# Fitting a minibinder to a flavin reductase-like protein

How does one small protein cover a surface that mixes oily rings with charges of both signs? Our site, on a flavin reductase-like domain-containing protein from Negativicoccus succinicivorans, poses that problem: its aromatic side chains invite burial, while its polar groups need partners if they give up water.

Target sequence: MATEWNTLTPAEAAAKFIGAVRGGVFLTTGTLTEANSMYLNWGSIGYRWRRYVVTICVKPSRYTHELLEKRNEFTISVPLRDDYRSMLQYCGTHSGRDEDKITAAGLTLCAPKQGSTPVLGGTGWMHLECRTLQSLAFPKESLDPEIFSFFYDRDPDDVHTFYVAEIMSAYEV

Starting binder, 76 residues: GVSEEDLEEFDRIVEEMLEELDEALEGGEIMSEQSLEDFLFEYYREFFRALGDNPELMREAKRVINEQMDKHKFKN

Co-folded model of the target and the binder:
Amino acid sequence: MATEWNTLTPAEAAAKFIGAVRGGVFLTTGTLTEANSMYLNWGSIGYRWRRYVVTICVKPSRYTHELLEKRNEFTISVPLRDDYRSMLQYCGTHSGRDEDKITAAGLTLCAPKQGSTPVLGGTGWMHLECRTLQSLAFPKESLDPEIFSFFYDRDPDDVHTFYVAEIMSAYEV
Amino acid sequence: GVSEEDLEEFDRIVEEMLEELDEALEGGEIMSEQSLEDFLFEYYREFFRALGDNPELMREAKRVINEQMDKHKFKN
Repeated sequence: MATEWNTLTPAEAAAKFIGAVRGGVFLTTGTLTEANSMYLNWGSIGYRWRRYVVTICVKPSRYTHELLEKRNEFTISVPLRDDYRSMLQYCGTHSGRDEDKITAAGLTLCAPKQGSTPVLGGTGWMHLECRTLQSLAFPKESLDPEIFSFFYDRDPDDVHTFYVAEIMSAYEV
Repeated sequence: GVSEEDLEEFDRIVEEMLEELDEALEGGEIMSEQSLEDFLFEYYREFFRALGDNPELMREAKRVINEQMDKHKFKN
């Protein structure tokens, strides 16, 4: 039986991602047998180097940062149904360093369409399969003083690393 | 000193922030440390708009906000 996917253009994916990201999305790293999923509520989509890219950010203190530094891929699963909300909250309040968050949250995994990093299983998703092109910790001195003072002054060694990634595939399930 | 009017405005913003934060936590809108920071940043900006000319009250606003961040620590 063929997979029931609806391929999206990058422009369609950008619109859905930006409309949803403030409410939270899942960032998944790893393999089908050893994956971690993390809550994100910041991000952007753009066009650079002749491709559509997504930018995410993760602090060095987070378990996901260790995983992203070891791999060149991740996936983003945007929930299109409200019944994923409790699972999203679980991933945002627990660390995969301490447990298998995907199983504990009641999530499942599904094989990716193009890359090697799983997407979240089931229906009611927009998935982005992403290949990292650049990682960068932003220089503290480049931040607006209000932003630095509020978000980073308490822990100035824990400034986000930004990951700019090509969107290899975007689709709804 | 700090005027009575400024103190009343400070107390009003704190009370509103704490009430809205309790509602957001109960409603599942605060899902991580980052979403808590985003929530509290909106109130930090409101303190600044209302009381930005009072450095003593702005320091106290930051202390109250940091207290809420410490109280509701999450792992992400």

Nothing here has been made or measured; structures and outcomes alike are computed. Each design applies two swaps to the running best binder, initially the starting one.

## Phe41Ile and Phe74His

Problem: Phe41, in the binder's second helix, packs against target Glu146, Phe150 and Phe151. Phe74, in its tail, rests on target Thr93. Do Phe41Ile and Phe74His make a better or worse predicted binder?

Solution: A far worse one, with no reliable pose. Losing a ring beside the target's phenylalanines may matter, though either swap could be responsible.

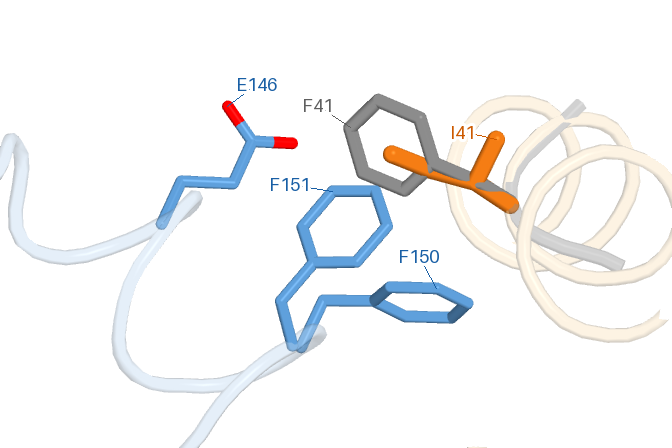
Phe41Ile beside target Glu146, Phe150 and Phe151, with the old side chain gray, the new one orange and target residues blue. Here and below, any dashes link polar atoms that lie close in one sampled model; the text counts only contacts that most of the models share.

## Ile30Val and Asp38Phe

Problem: Loop residue Ile30 grazes target Gln89, while Asp38, in the second helix, hydrogen-bonds to target Asn41 and Trp42. If our budget covers only predicted improvements, do Ile30Val and Asp38Phe qualify?

Solution: They don't; predicted binding plummets. The pose is uncertain, perhaps because phenylalanine cannot replace aspartate's hydrogen bonds.

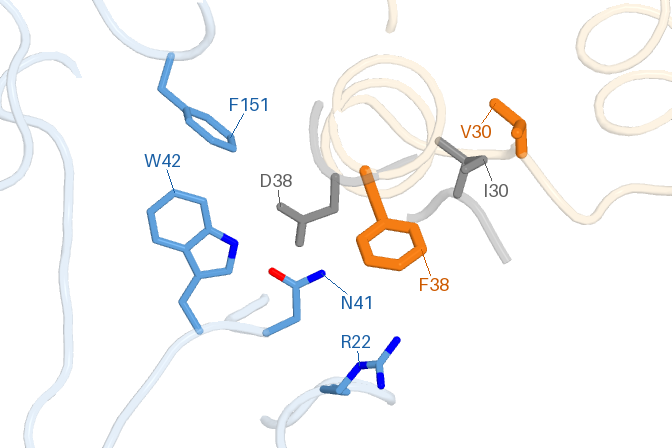
Asp38Phe and Ile30Val, with target Asn41, Trp42 and Phe151.

## Gln34Glu and Asp38Ala

Problem: Gln34 hydrogen-bonds to target Asn41 and His160, a turn away from Asp38's bonds to Asn41 and Trp42. Do Gln34Glu and Asp38Ala give the target a stronger predicted partner?

Solution: No, a much weaker one in the model. No convincing pose emerges, and losing Asp38's carboxylate is again a suspect.

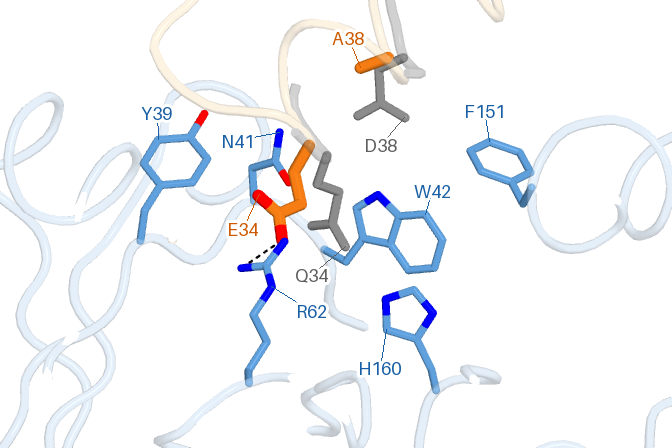
Gln34Glu and Asp38Ala, with target Asn41, Trp42 and His160.

## Lys62Leu and Lys75Arg

Problem: Lys62, in the third helix, bonds to the backbone of target Ser149. Tail residue Lys75 brushes target Thr93, His94, Ser95 and Asp98. Are Lys62Leu and Lys75Arg favourable for predicted binding?

Solution: No, they are predicted to be unfavourable. Arg75 gains a backbone bond to target His94 and a salt bridge to Asp98, but Leu62 has no lasting contact. That loss may outweigh the gains.

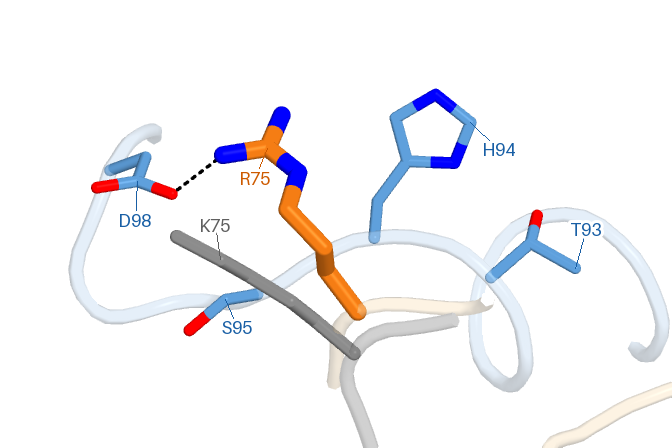
Lys75Arg beside target Thr93, His94, Ser95 and Asp98.

## Tyr44Phe and Met69Gly

Problem: Tyr44 and Met69 press on target Phe150 from the second and third helices. Do Tyr44Phe and Met69Gly improve or worsen predicted binding?

Solution: They worsen it greatly, leaving no dependable pose. Glycine removes a packing side chain and tends to destabilize helices, making it the likelier cause.

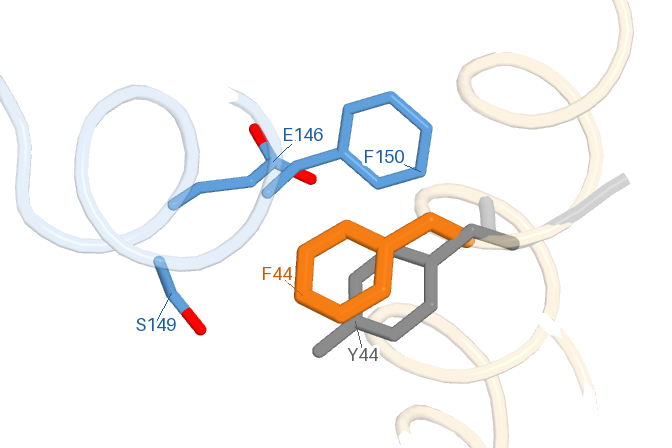
Tyr44Phe near target Glu146, Ser149 and Phe150.

## Gly28Trp and Phe41Leu

Problem: Loop residue Gly28 skims target Arg85 and Gln89, and Phe41 meets target Phe150 and Phe151. Do Gly28Trp and Phe41Leu earn a place in our budget?

Solution: They don't; computed binding falls steeply and the pose is unresolved. Leucine may be a poor substitute for a ring, or tryptophan may crowd the loop.

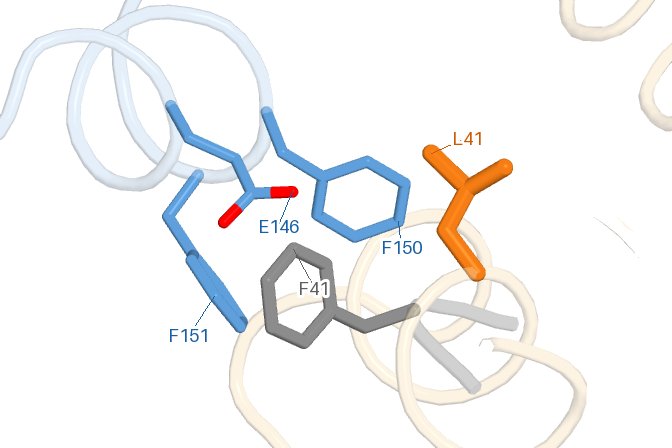
Phe41Leu, overlaid on the earlier pose, with target Glu146, Phe150 and Phe151.

## Ile30Tyr and Asn66Asp

Problem: Ile30 just reaches target Gln89, while Asn66, in the third helix, lies against target Arg154. Do Ile30Tyr and Asn66Asp make a stronger predicted partner?

Solution: No, a far weaker one is predicted, without a trustworthy pose. Aspartate seems a natural match for arginine, and the contacts don't explain the result.

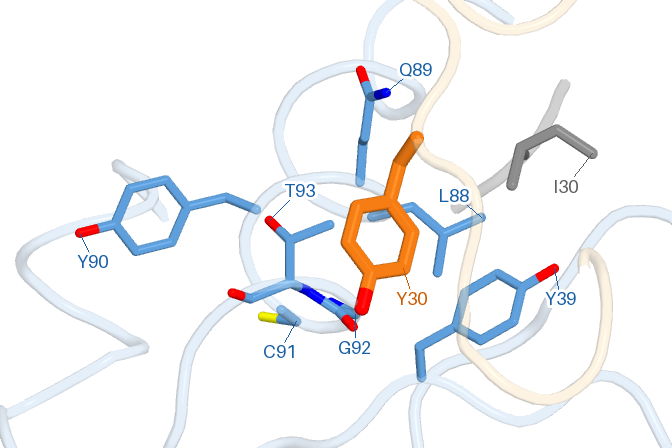
Ile30Tyr, overlaid on the earlier pose, with target Tyr39, Leu88 and Gln89.

## Glu37Pro and Asn66Glu

Problem: Glu37 forms a salt bridge with target Lys59 and touches Phe151; Asn66 meets target Arg154. Does the model favour Glu37Pro and Asn66Glu?

Solution: No, they are predicted to be strongly unfavourable. The pose is uncertain. Proline lacks the backbone NH a helix relies on and plausibly distorts the second helix.

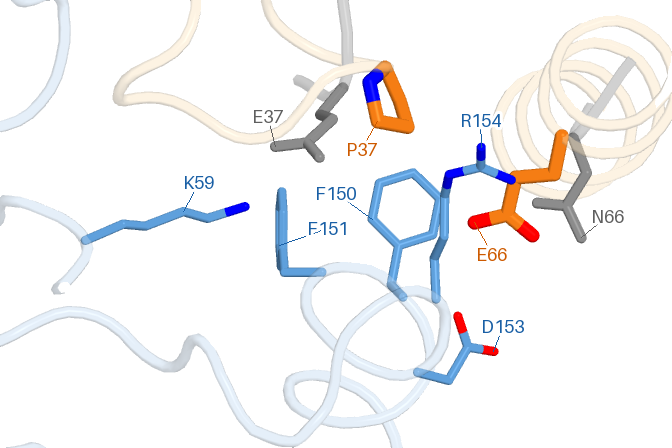
Glu37Pro and Asn66Glu, with target Lys59, Phe151 and Arg154.

## Phe41Tyr and Met69Arg

Problem: Phe41 touches target Glu146, Phe150 and Phe151, and Met69 also covers Phe150. Is the predicted binder better or worse with Phe41Tyr and Met69Arg?

Solution: Better, and both swaps carry forward. Tyr41 keeps the ring contacts, reaches target Ile147 and hydrogen-bonds to Glu146. Arg69 packs on target Phe150 and bonds to its backbone, despite lying against the like-charged Arg154. Each adds a polar bond while preserving packing, which probably explains their joint gain. Binder Glu33 also takes over Glu37's bridge to target Lys59.

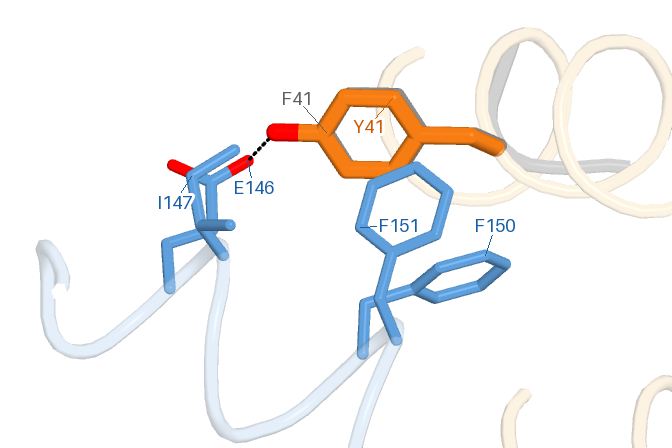
Phe41Tyr among target Glu146, Ile147, Phe150 and Phe151.

## Phe74Met and Lys75Gly

Problem: In the tail, Phe74 rests on target Thr93 and Lys75 on target His94. Do Phe74Met and Lys75Gly qualify as a predicted improvement?

Solution: They don't; predicted binding is about flat, so neither is kept. Met74 still packs on target Thr93 and Gly75 bonds to it through the backbone, perhaps offsetting lost contacts.

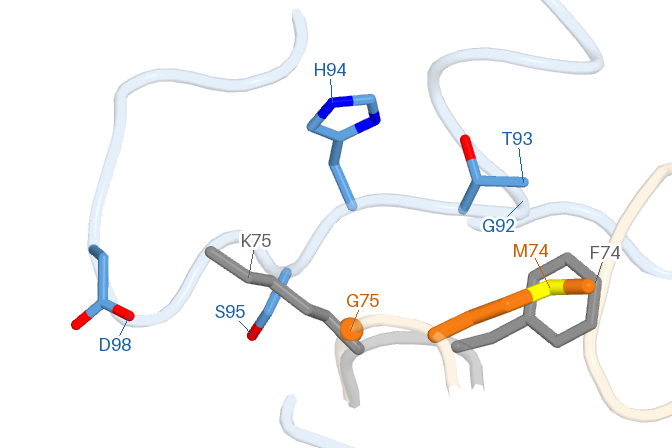
Lys75Gly and Phe74Met near target Thr93, His94 and Ser95.

## Gln34Glu and Asn76Gln

Problem: Gln34 now packs on target Asn41 and Trp42. Terminal Asn76 bonds to target Arg62, Tyr63 and Ser95. Do Gln34Glu and Asn76Gln offer a stronger predicted partner?

Solution: Yes, a stronger one in the model, and both join the running best. Glu34 packs on target Trp42 and hydrogen-bonds to His160. Gln76 keeps a bond to target Arg62, packs on Met38 and Gly92, and bonds to the Tyr39 backbone, while its own backbone engages Gly92, His94 and Lys101.

The longer amide may anchor the tail better, though the swaps share the credit. Glu34's presence here also points toward Asp38Ala as the trouble in their earlier pairing.

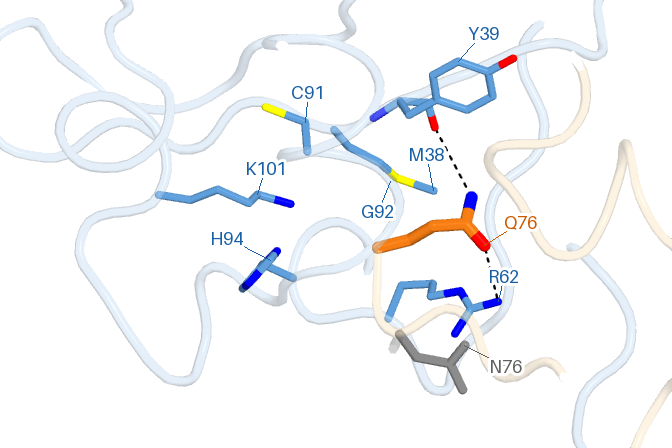
Asn76Gln, with the old binder overlaid on the new pose, near target Met38, Tyr39, Arg62 and Gly92.

## Met31Lys and Glu33Leu

Problem: Loop residue Met31 nestles against target Tyr39, Leu88 and Gln89. Glu33, in the second helix, bridges to target Lys59 and Arg62. Are Met31Lys and Glu33Leu favourable for computed binding?

Solution: No, they are markedly unfavourable in the prediction. Lys31 loses target Leu88, and Leu33 forfeits both salt bridges. Putting charge on an oily patch and grease beside charges probably hurts.

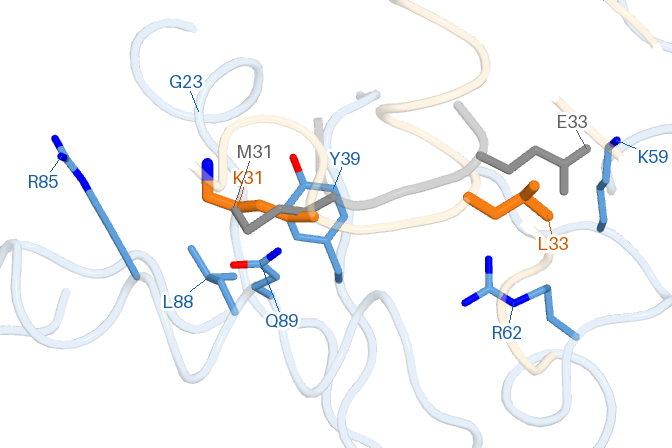
Met31Lys and Glu33Leu, with target Tyr39, Lys59, Arg62 and Leu88.

## Gly28Ala and Glu33Arg

Problem: Gly28's backbone now bonds to target Arg85, and Glu33 pairs with target Lys59 and Arg62. Do Gly28Ala and Glu33Arg yield a better or worse modelled binder?

Solution: A far worse one. Ala28 loses its bond, and Arg33 only grazes target Gly92. As with Leu33, binder Glu34 turns from target His160 to Arg62, suggesting that the acid at 33 helps organize its neighbours.

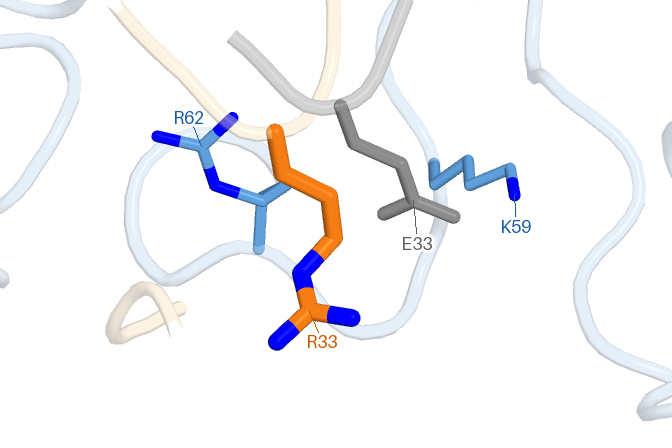
Glu33Arg near target Lys59 and Arg62.

## Asp38Gln and Phe74Asn

Problem: Asp38 bonds to and packs on target Trp42. Phe74 covers target Thr93, with its backbone bonded to Arg62. Do Asp38Gln and Phe74Asn make our budget?

Solution: They don't; expected binding drops sharply. Gln38 trades target Trp42 for Asn41, Asn74 loses steady contact, and binder Glu33 releases target Lys59. Merely staying polar at 38 may not suffice.

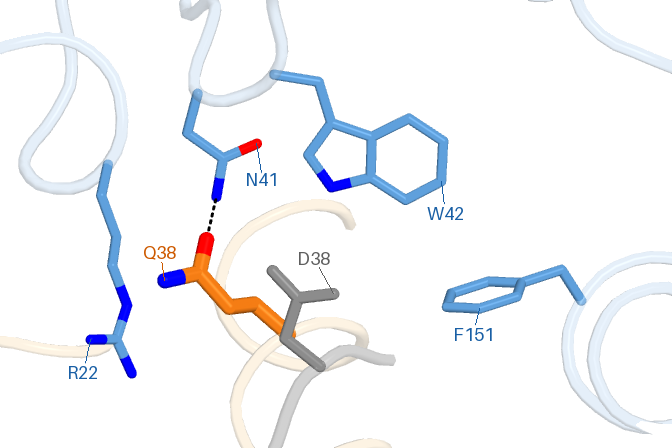
Asp38Gln near target Asn41, Trp42 and Phe151.

## Tyr44Phe and Phe48Tyr

Problem: Tyr44 packs on target Phe150, while Phe48, further along the helix, has no regular target contact. Do Tyr44Phe and Phe48Tyr make a stronger predicted partner?

Solution: No, a roughly equivalent one, so the running best stands. Phe44 keeps the packing and Tyr48 stays out of contact. The hydroxyl at 44 looks dispensable, supporting the earlier suspicion of Met69Gly.

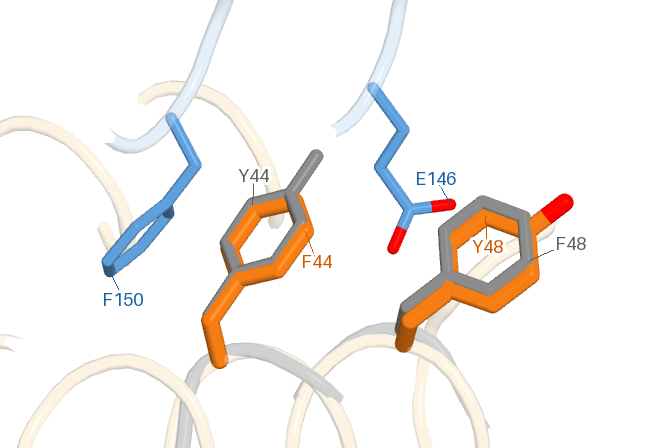
Tyr44Phe and Phe48Tyr, with target Glu146 and Phe150.

## Asn66Asp and Phe74Asp

Problem: Asn66 leans on target Arg154, and Phe74 on target Thr93. Are Asn66Asp and Phe74Asp favourable for modelled binding?

Solution: No, the prediction is unfavourable. Asp66 gains a salt bridge to target Arg154, but Asp74 loses contact, and binder Lys75 lets go of target His94, Ser95 and Asp98. A loosened tail probably costs more than the bridge returns.

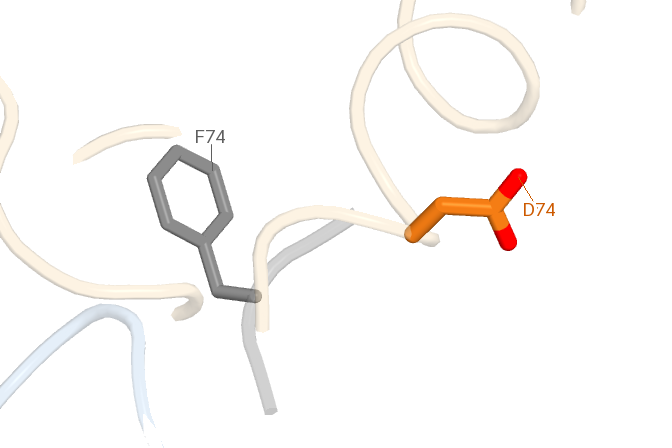
Phe74Asp, with the old binder overlaid on the new pose and no target residue near enough to draw.

## Asp38Leu and Arg69Met

Problem: Asp38 bonds to target Trp42, and Arg69 to the backbone of target Phe150. Do Asp38Leu and Arg69Met leave a better or worse predicted binder?

Solution: A much worse one. Leu38 packs on target Phe151 instead of Trp42, and Met69 keeps its packing without the hydrogen bond. Nonpolar contact apparently cannot replace those bonds, even with the like-charge pairing at target Arg154 removed.

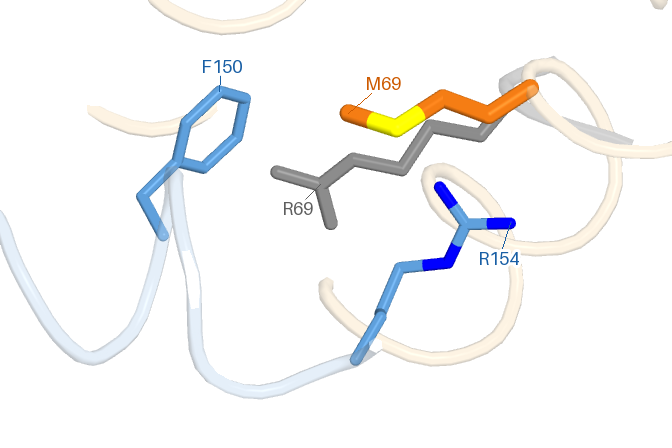
Arg69Met beside target Phe150 and Arg154.

## What this target wants

The overall best design carries Gln34Glu, Phe41Tyr, Met69Arg and Asn76Gln. It is predicted to bind far better than the start, with a confidently modelled interface.

Final binder: GVSEEDLEEFDRIVEEMLEELDEALEGGEIMSEESLEDFLYEYYREFFRALGDNPELMREAKRVINEQRDKHKFKQ

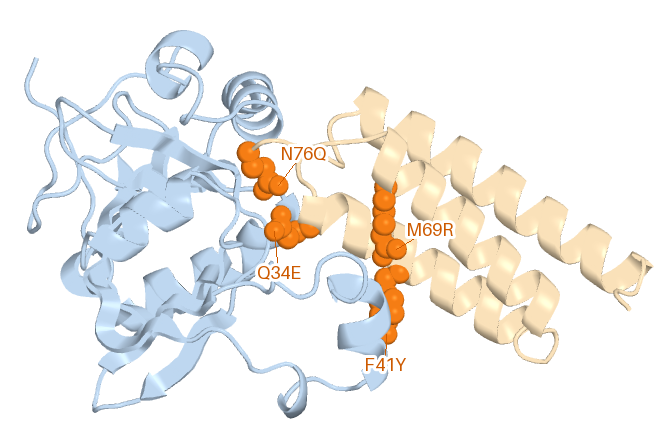
The final complex, with the target pale blue, the binder pale orange and side chains that differ from the start as orange spheres.

Because swaps came in pairs, individual preferences remain inferences. Around target Phe150 and Phe151, the predictions favour packing combined with hydrogen bonds: tyrosine at binder position 41, arginine at 69 and an aromatic ring at 44.

On the polar side, they favour binder Glu33 facing target Lys59 and Arg62, Glu34 facing His160, and Asp38 facing Trp42. Binder Met31 suits target Tyr39 and Leu88. The tail does best with a hydrophobic residue at 74, phenylalanine or methionine, and glutamine at 76.

The predictions argue against replacing Asp38 or Glu33, losing the ring at 41, putting polar side chains at 74, enlarging Gly28, or placing proline or glycine within the contacting helices.